Editing a minibinder against an Ekhidna response regulator

The target is a response regulator from Ekhidna sp., or possibly one domain of it.

Target sequence: MINNRAVEDELHILLIDDDPMINFLNKIIIEKSNIGAKISEITQAEHALKEISVGNLNPSLILLDLNMPVMDGWEFVEQFEKLSNRSLGAKIIILSSSINPSDKEKASSLSTISDFYSKPLSLEMIKEIKDRFVN

Starting binder sequence: SLKELQAEVDAFAQKVFEPPEFDDKLAFEQVKAQAKLFRAMEKELAEGGADPELEAEARRVKDKIFTKLGKLFELTDDEALKAEMEELKRKVQ

This is the structural model for those sequences.
Amino acid sequence: MINNRAVEDELHILLIDDDPMINFLNKIIIEKSNIGAKISEITQAEHALKEISVGNLNPSLILLDLNMPVMDGWEFVEQFEKLSNRSLGAKIIILSSSINPSDKEKASSLSTISDFYSKPLSLEMIKEIKDRFVN
Amino acid sequence: SLKELQAEVDAFAQKVFEPPEFDDKLAFEQVKAQAKLFRAMEKELAEGGADPELEAEARRVKDKIFTKLGKLFELTDDEALKAEMEELKRKVQ
């Protein structure tokens, strides 16, 4: 047998935040939740787009920070929706420290964006994500 | 200088990634270094007048500090460390 695991059932989470320590801490929180996800970390939104566009990364779920230099999170979403391989079906969860109503409204208008959390990633949020994406 | 403080922040972050296990105290040291950088930015803004680019950067740094403190609260069982984190949170606000 090549693999006893159902590879197609494994959740692959891509973390995009320009602060590598935030990516690391999010990874630790996700690992402690025992959700069983494969975790990739990238600090540059343009690099993430390139890796997805060429097929080197095929995440099921993207946890995306909005406030990044060079390419911010909204620019990432815009470019992500233009990718020719969007049939991969990845969903985006935005993590924001802001309670800006216009950002929340904008996120809700885009089907690619699954959720908008205005608080830091927590074990409770991971449980909600697990129920939605692993169920 | 701001450059020197930024280098200190980066050095602590690199040390956090080296251990095979998460070290909550070392991670908090990185956040404290970043708070020191943030307070220096506030001081420069208060003394130097309007600087929209520095103001935006200070806001980003503050957001990163609060985000990391929230995550450390989830990851640590050290009550003394949590008390220090609450004090830092008040100083940064």

Every structure and every effect on binding described here is computed, not measured.

1. Problem: What does Glu74Thr, on the binder's third helix, do to the starting design? Solution: Predicted binding is improved. Glu74 rests against the target's Ser122, whereas the shorter threonine lightly brushes the target's Ile29 and Pro120. A small, uncharged side chain may suit these nonpolar neighbors better than a carboxylate does. This design becomes the incumbent, the best so far and the base for the next edit.

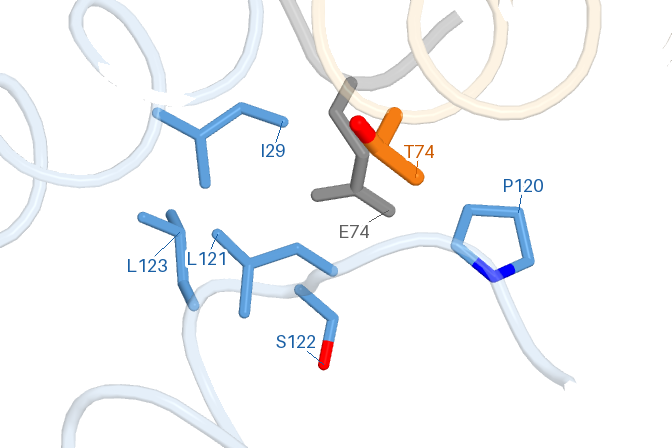
Glu74Thr, with the old side chain in gray, the new one in orange, and target residues including Ile29, Pro120 and Ser122 in blue. Each close-up shows one of several predicted models, with close polar atoms joined by dashes; the text counts only contacts that most of the models share.

2. Problem: How does the same position respond to Thr74Ala? Solution: The edit is expected to reduce affinity sharply. Alanine makes no steady contact with the target, the binder shifts its pose, and its Leu75 loses touch with the target's Lys32. Threonine's light contacts may matter more than they appear to, helping to seat this part of the helix. Thr74 stays.

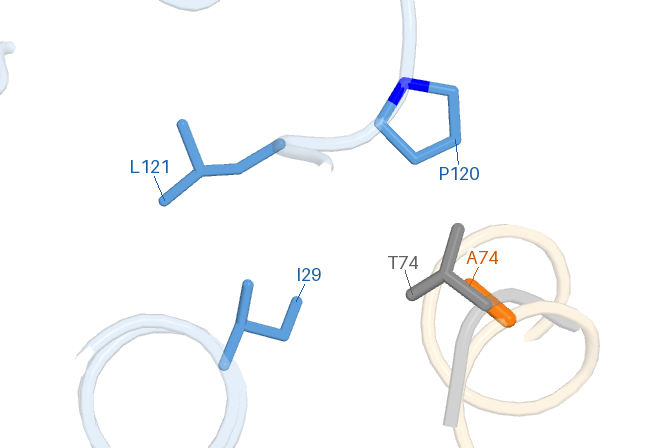
Thr74Ala, shown with the target's Ile29, Pro120 and Leu121.

3. Problem: What happens with Phe22Pro, in the loop between the binder's first two helices? Solution: The design is a much poorer predicted binder. Phe22 lies across a hydrophobic patch formed by the target's Phe24, Leu25 and Ile28. Proline offers less surface and restricts the backbone, either of which could be costly, but the variant cannot be placed reliably enough to tell. The incumbent keeps its phenylalanine.

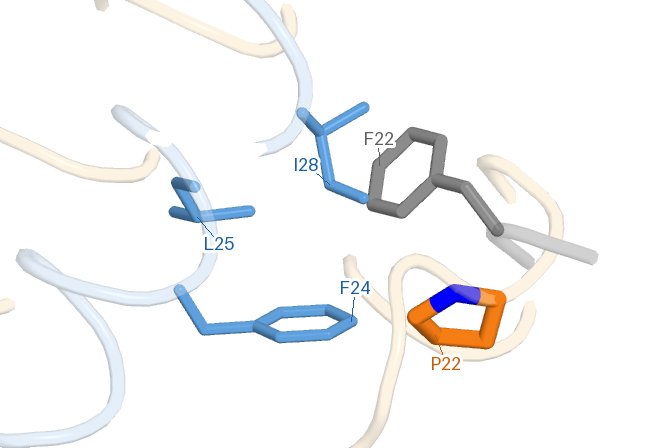
Phe22Pro overlaid on the incumbent's pose, beside the target's Phe24, Leu25 and Ile28.

4. Problem: Does Leu72Glu, on the third helix, help or hurt? Solution: It is predicted to destabilize the complex severely. Leu72 sits against the target's Leu25, and with glutamate there, no dependable binding pose emerges. A likely reason is that a carboxylate gives up favorable contact with water when pressed against a leucine and gets nothing in return. Leu72 is retained.

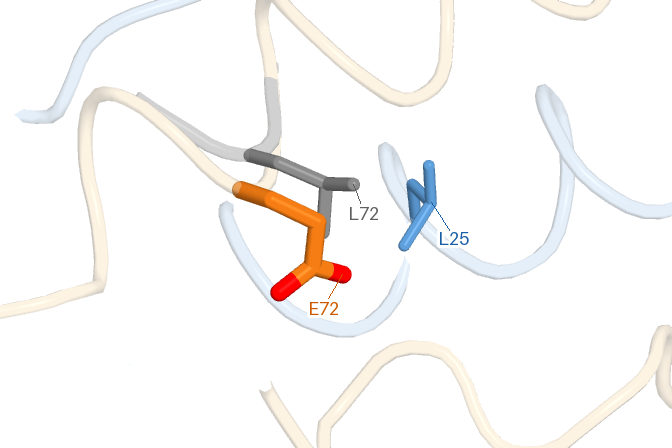
Leu72Glu superimposed on the incumbent's pose, next to the target's Leu25.

5. Problem: How does Phe22Val fare in the binder's loop? Solution: Predicted binding is greatly reduced. Valine is hydrophobic and lacks proline's backbone constraint, yet it too leaves the binder's placement uncertain. Together the two edits suggest that the size of the aromatic ring matters for covering the target's Phe24, Leu25 and Ile28. The edit is dropped.

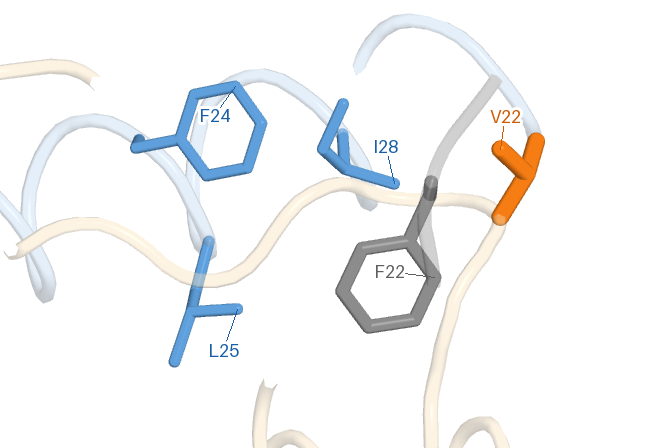
Phe22Val laid onto the incumbent's pose, with the target's Phe24, Leu25 and Ile28.

6. Problem: What follows from Lys64Arg, an exchange of positive side chains on the third helix? Solution: A large loss of affinity is expected. Lys64 forms salt bridges with the target's Asp17, Asp18 and Asp65, and also touches its Asp19 and Ile22. The arginine variant has no trustworthy pose. Perhaps lysine's compact ammonium group fits among the aspartates where a broad, flat guanidinium cannot. Lys64 remains.

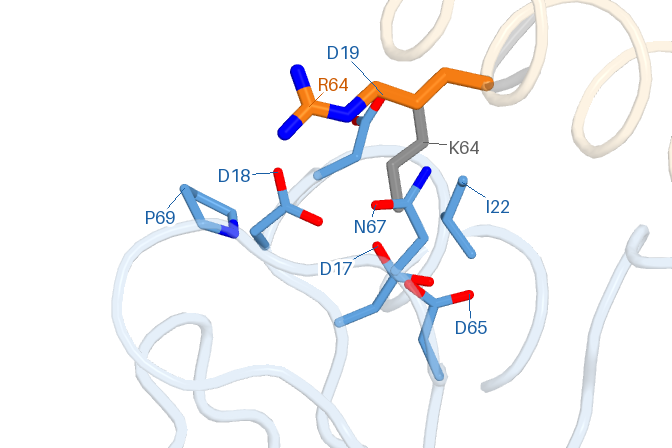
Lys64Arg overlaid on the incumbent's pose, among target residues including Asp17, Asp18 and Asp65.

7. Problem: What is the effect of Lys71Leu, further along that helix? Solution: Predicted binding is greatly improved. Lys71 lies against the target's Leu25, Asn26 and Ile29 and hydrogen bonds to Asn26. Leucine gives up that bond, keeps Leu25 and Ile29, and adds the target's Pro120 and Leu121. Replacing a charge in such nonpolar surroundings plausibly explains the gain. The target's Lys119 also joins the interface, forming a salt bridge with the binder's Asp63 and touching its Thr67, though it comes close to the like-charged Lys64. The binder's Phe22 loses its contact with Ile28. This design is the new incumbent.

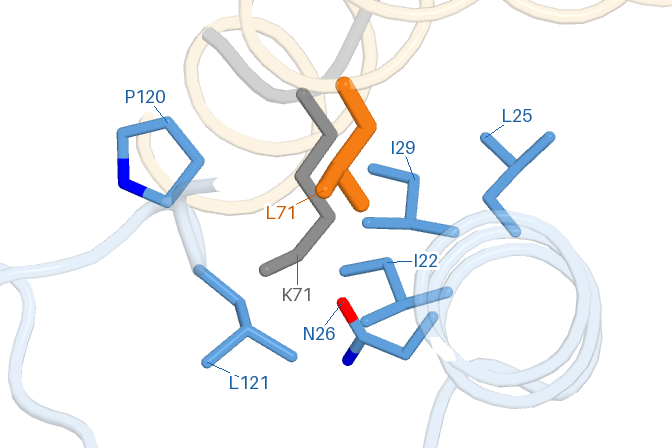
Lys71Leu, with target residues including Leu25, Asn26, Ile29, Pro120 and Leu121.

8. Problem: How does Leu71Met compare? Solution: Predicted binding is essentially unchanged. Methionine keeps the target's Leu25 and Ile29 but trades Pro120 and Leu121 for Ile22 and Asn26. Nearby, the binder's Thr74 slips off Ile29 and its Leu75 off Leu25. The tie suggests that hydrophobic character matters more here than the exact set of partners. Leu71 stays in place.

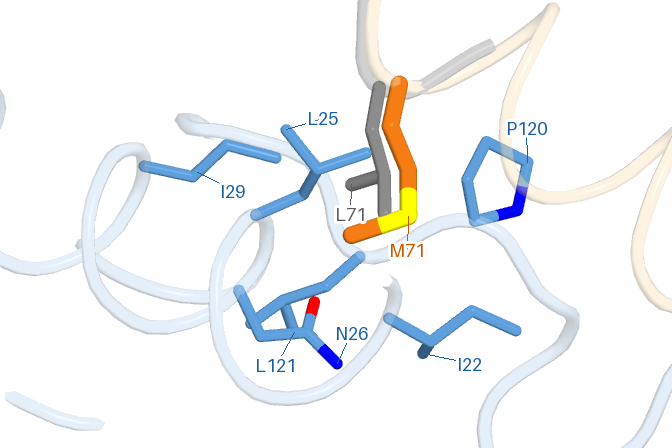
Leu71Met, surrounded by the target's Ile22, Leu25, Asn26, Ile29, Pro120 and Leu121.

9. Problem: What does Leu75Glu do, one helical turn further on? Solution: It makes the design a poorer predicted binder. Leu75 contacts the target's Leu25, Ile28, Ile29 and Lys32. Glutamate forms a salt bridge with Lys32 but keeps only Ile29 of the three hydrophobic partners, and the binder's Thr74 loses its own contact with Ile29. The ion pair apparently does not repay the lost packing, so leucine is kept.

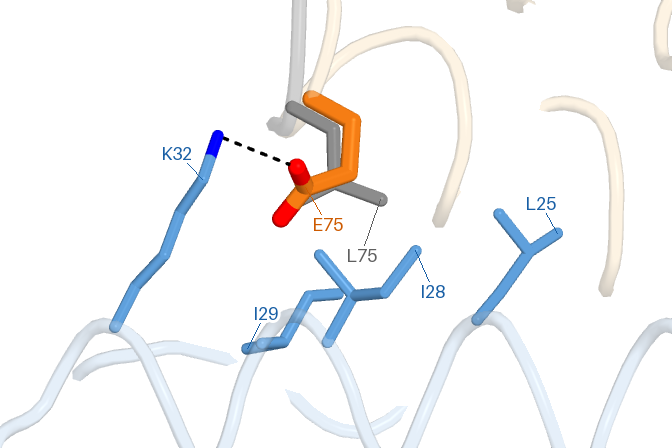
Leu75Glu, facing the target's Leu25, Ile28, Ile29 and Lys32.

10. Problem: What comes of Phe12Leu, on the binder's first helix? Solution: The edit is expected to enhance affinity. Neither side chain makes steady contact with the target, so the contacts do not explain the result. Leucine might improve the packing of the binder's own helices, but that is conjecture. The design takes over as the incumbent.

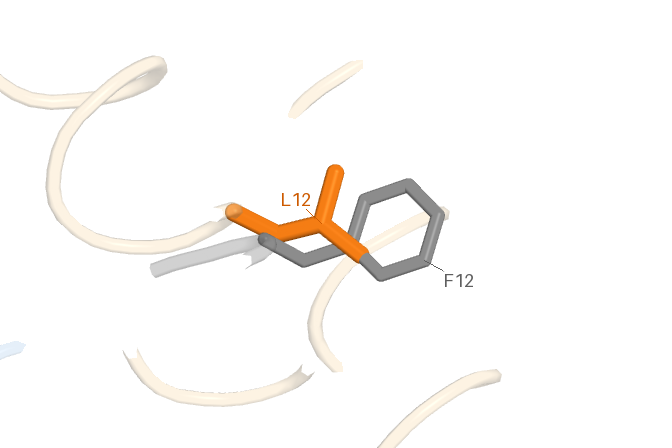
Phe12Leu, with no target residue near enough to be drawn.

11. Problem: How does the complex respond to Gln30Phe, on the second helix? Solution: Predicted binding is reduced. Both glutamine and phenylalanine lean on the target's Met21. An aromatic ring is often a good partner for methionine, but here it finds no additional target residue, and the contacts show no clear cause for the decline. Gln30 is retained.

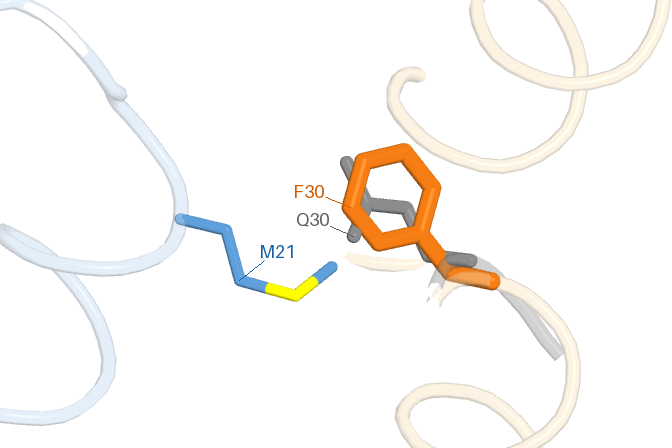
Gln30Phe, next to the target's Met21.

12. Problem: What happens with Lys68Phe, on the third helix? Solution: It is predicted to destabilize the complex strongly. Lys68 runs its hydrocarbon stem along the target's Met21, Ile22 and Leu25 and ends in a salt bridge with Asp19. Phenylalanine touches all four but cannot pair with the charge. The binder's Lys64 picks up a bridge to Asp19 and its Leu75 gains the target's Lys32, while its Gln30 loses Met21 and its Arg60 loses the target's Asn67 and Pro69. The site seems to need both a slim nonpolar stem and a positive tip, and Lys68 stays.

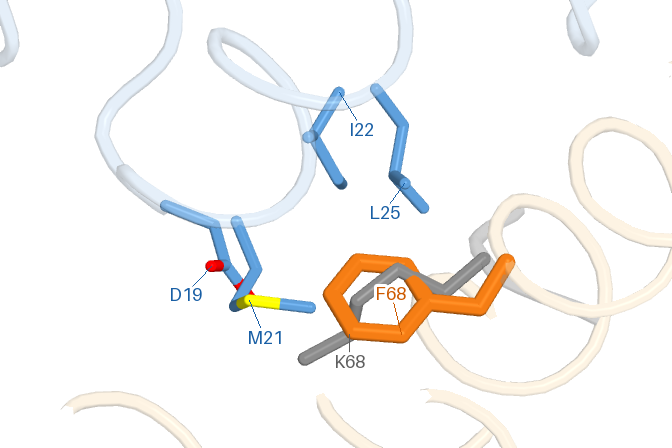
Lys68Phe, with the target's Asp19, Met21, Ile22 and Leu25.

13. Problem: What does Thr67Val, at the neighboring binder position, bring? Solution: Expected affinity is about the same. Valine has nearly threonine's shape, keeps the target's Ile22 and Lys119, and adds Pro120. The binder's Leu75 gains contact with Lys32, while its Asp63 loses both the salt bridge to Lys119 and an unfavorable closeness to the target's Asp65. These shifts may cancel, and the hydroxyl appears dispensable. The incumbent stands, with Thr67.

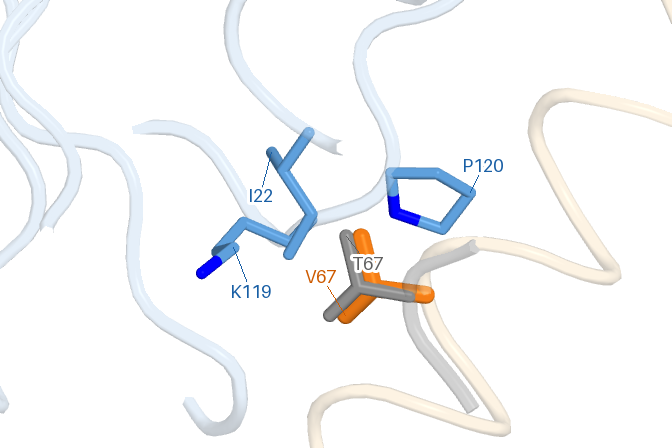
Thr67Val, beside the target's Ile22, Lys119 and Pro120.

14. Problem: How does Gln34Arg, on the second helix, turn out? Solution: The design is a far poorer predicted binder. Gln34 only grazes the target's Asp19, whereas arginine forms a salt bridge with it. Meanwhile the binder's Phe22 loses contact with the target's Phe24. Since Asp19 already pairs with the binder's Lys68, a second bulky cation may crowd the site, though the contacts do not fully account for so large a drop. Gln34 is kept.

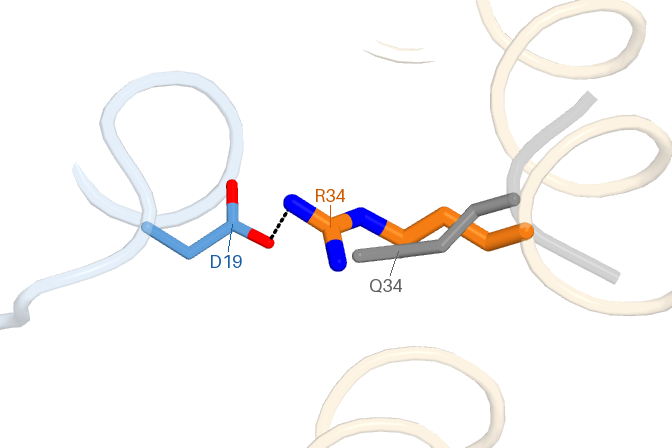
Gln34Arg, shown with the target's Asp19.

15. Problem: What does Phe22Val do now that the binder carries Leu12 and Leu71? Solution: Predicted binding is reduced, though less steeply than before. This time the pose holds, and valine touches the target's Phe24, Leu25 and Ile28, just as phenylalanine does. The binder's Val16 loses Met21, and its Leu75 gains Lys32. The improved background may cushion the edit, but the smaller side chain presumably still covers less of the patch. Phe22 remains.

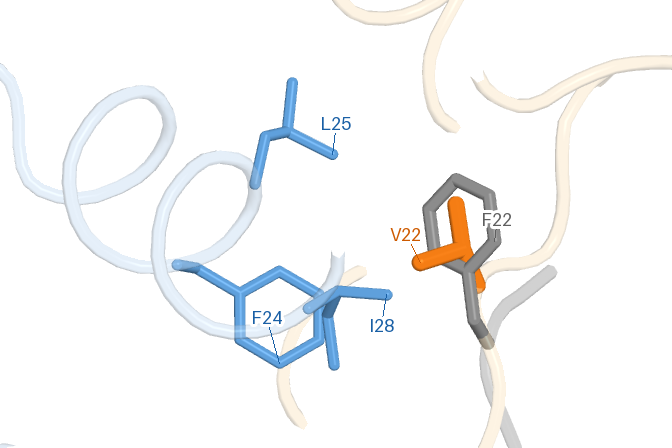
Phe22Val, against the target's Phe24, Leu25 and Ile28.

16. Problem: What is the result of Gln30Leu, on the second helix? Solution: The edit is expected to reduce affinity. Leucine, like glutamine, touches only the target's Met21, so the contacts again offer no explanation. With both leucine and phenylalanine falling short, this position may favor a polar side chain, and glutamine stays.

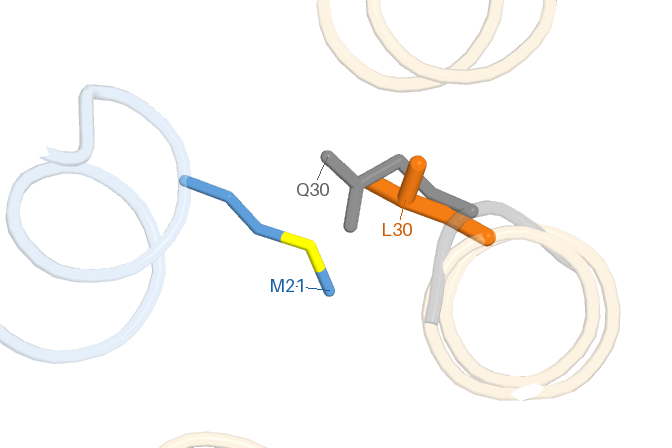
Gln30Leu, alongside the target's Met21.

The best design overall is design 10, which carries Phe12Leu/Lys71Leu/Glu74Thr. It is a far better predicted binder than the start, and its interface is modelled with confidence.

Final binder sequence: SLKELQAEVDALAQKVFEPPEFDDKLAFEQVKAQAKLFRAMEKELAEGGADPELEAEARRVKDKIFTKLGLLFTLTDDEALKAEMEELKRKVQ

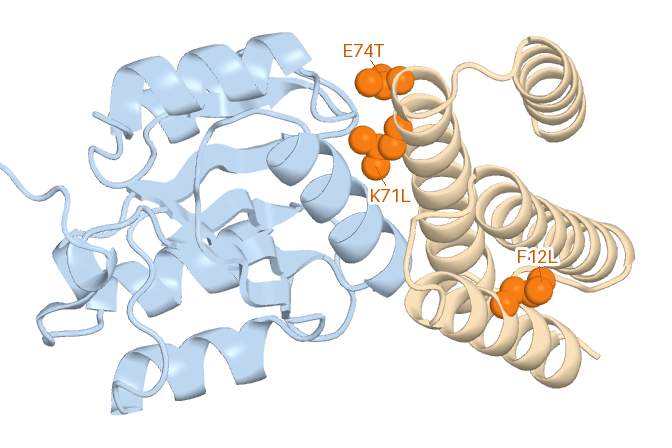
The whole final complex, with the target in pale blue, the binder in pale orange and the side chains that differ from the start as orange spheres.

The predictions favor a binder that covers the target's hydrophobic stretch of Met21, Ile22, Phe24, Leu25, Ile28 and Ile29. On the binder, that means phenylalanine at 22, leucine or methionine at 71, and leucine at 72 and 75, with the untested Val16 and Phe17 also lying against Met21 and Phe24. They favor lysine at two binder positions: 64 for the target's Asp17, Asp18 and Asp65, and 68 for Asp19 and the nonpolar surface beside it. Threonine does best of the residues tried at binder position 74, threonine or valine serves at 67, glutamine is preferred at 30 and 34, and leucine beats phenylalanine at 12, away from the interface.

The predictions disfavor charges at binder positions 71, 72 and 75, smaller side chains at 22, alanine at 74, and phenylalanine or leucine at 30. They also argue against arginine at 64 and phenylalanine at 68. A new salt bridge is not enough on its own: Glu75 and Arg34 each make one, and both lower predicted binding.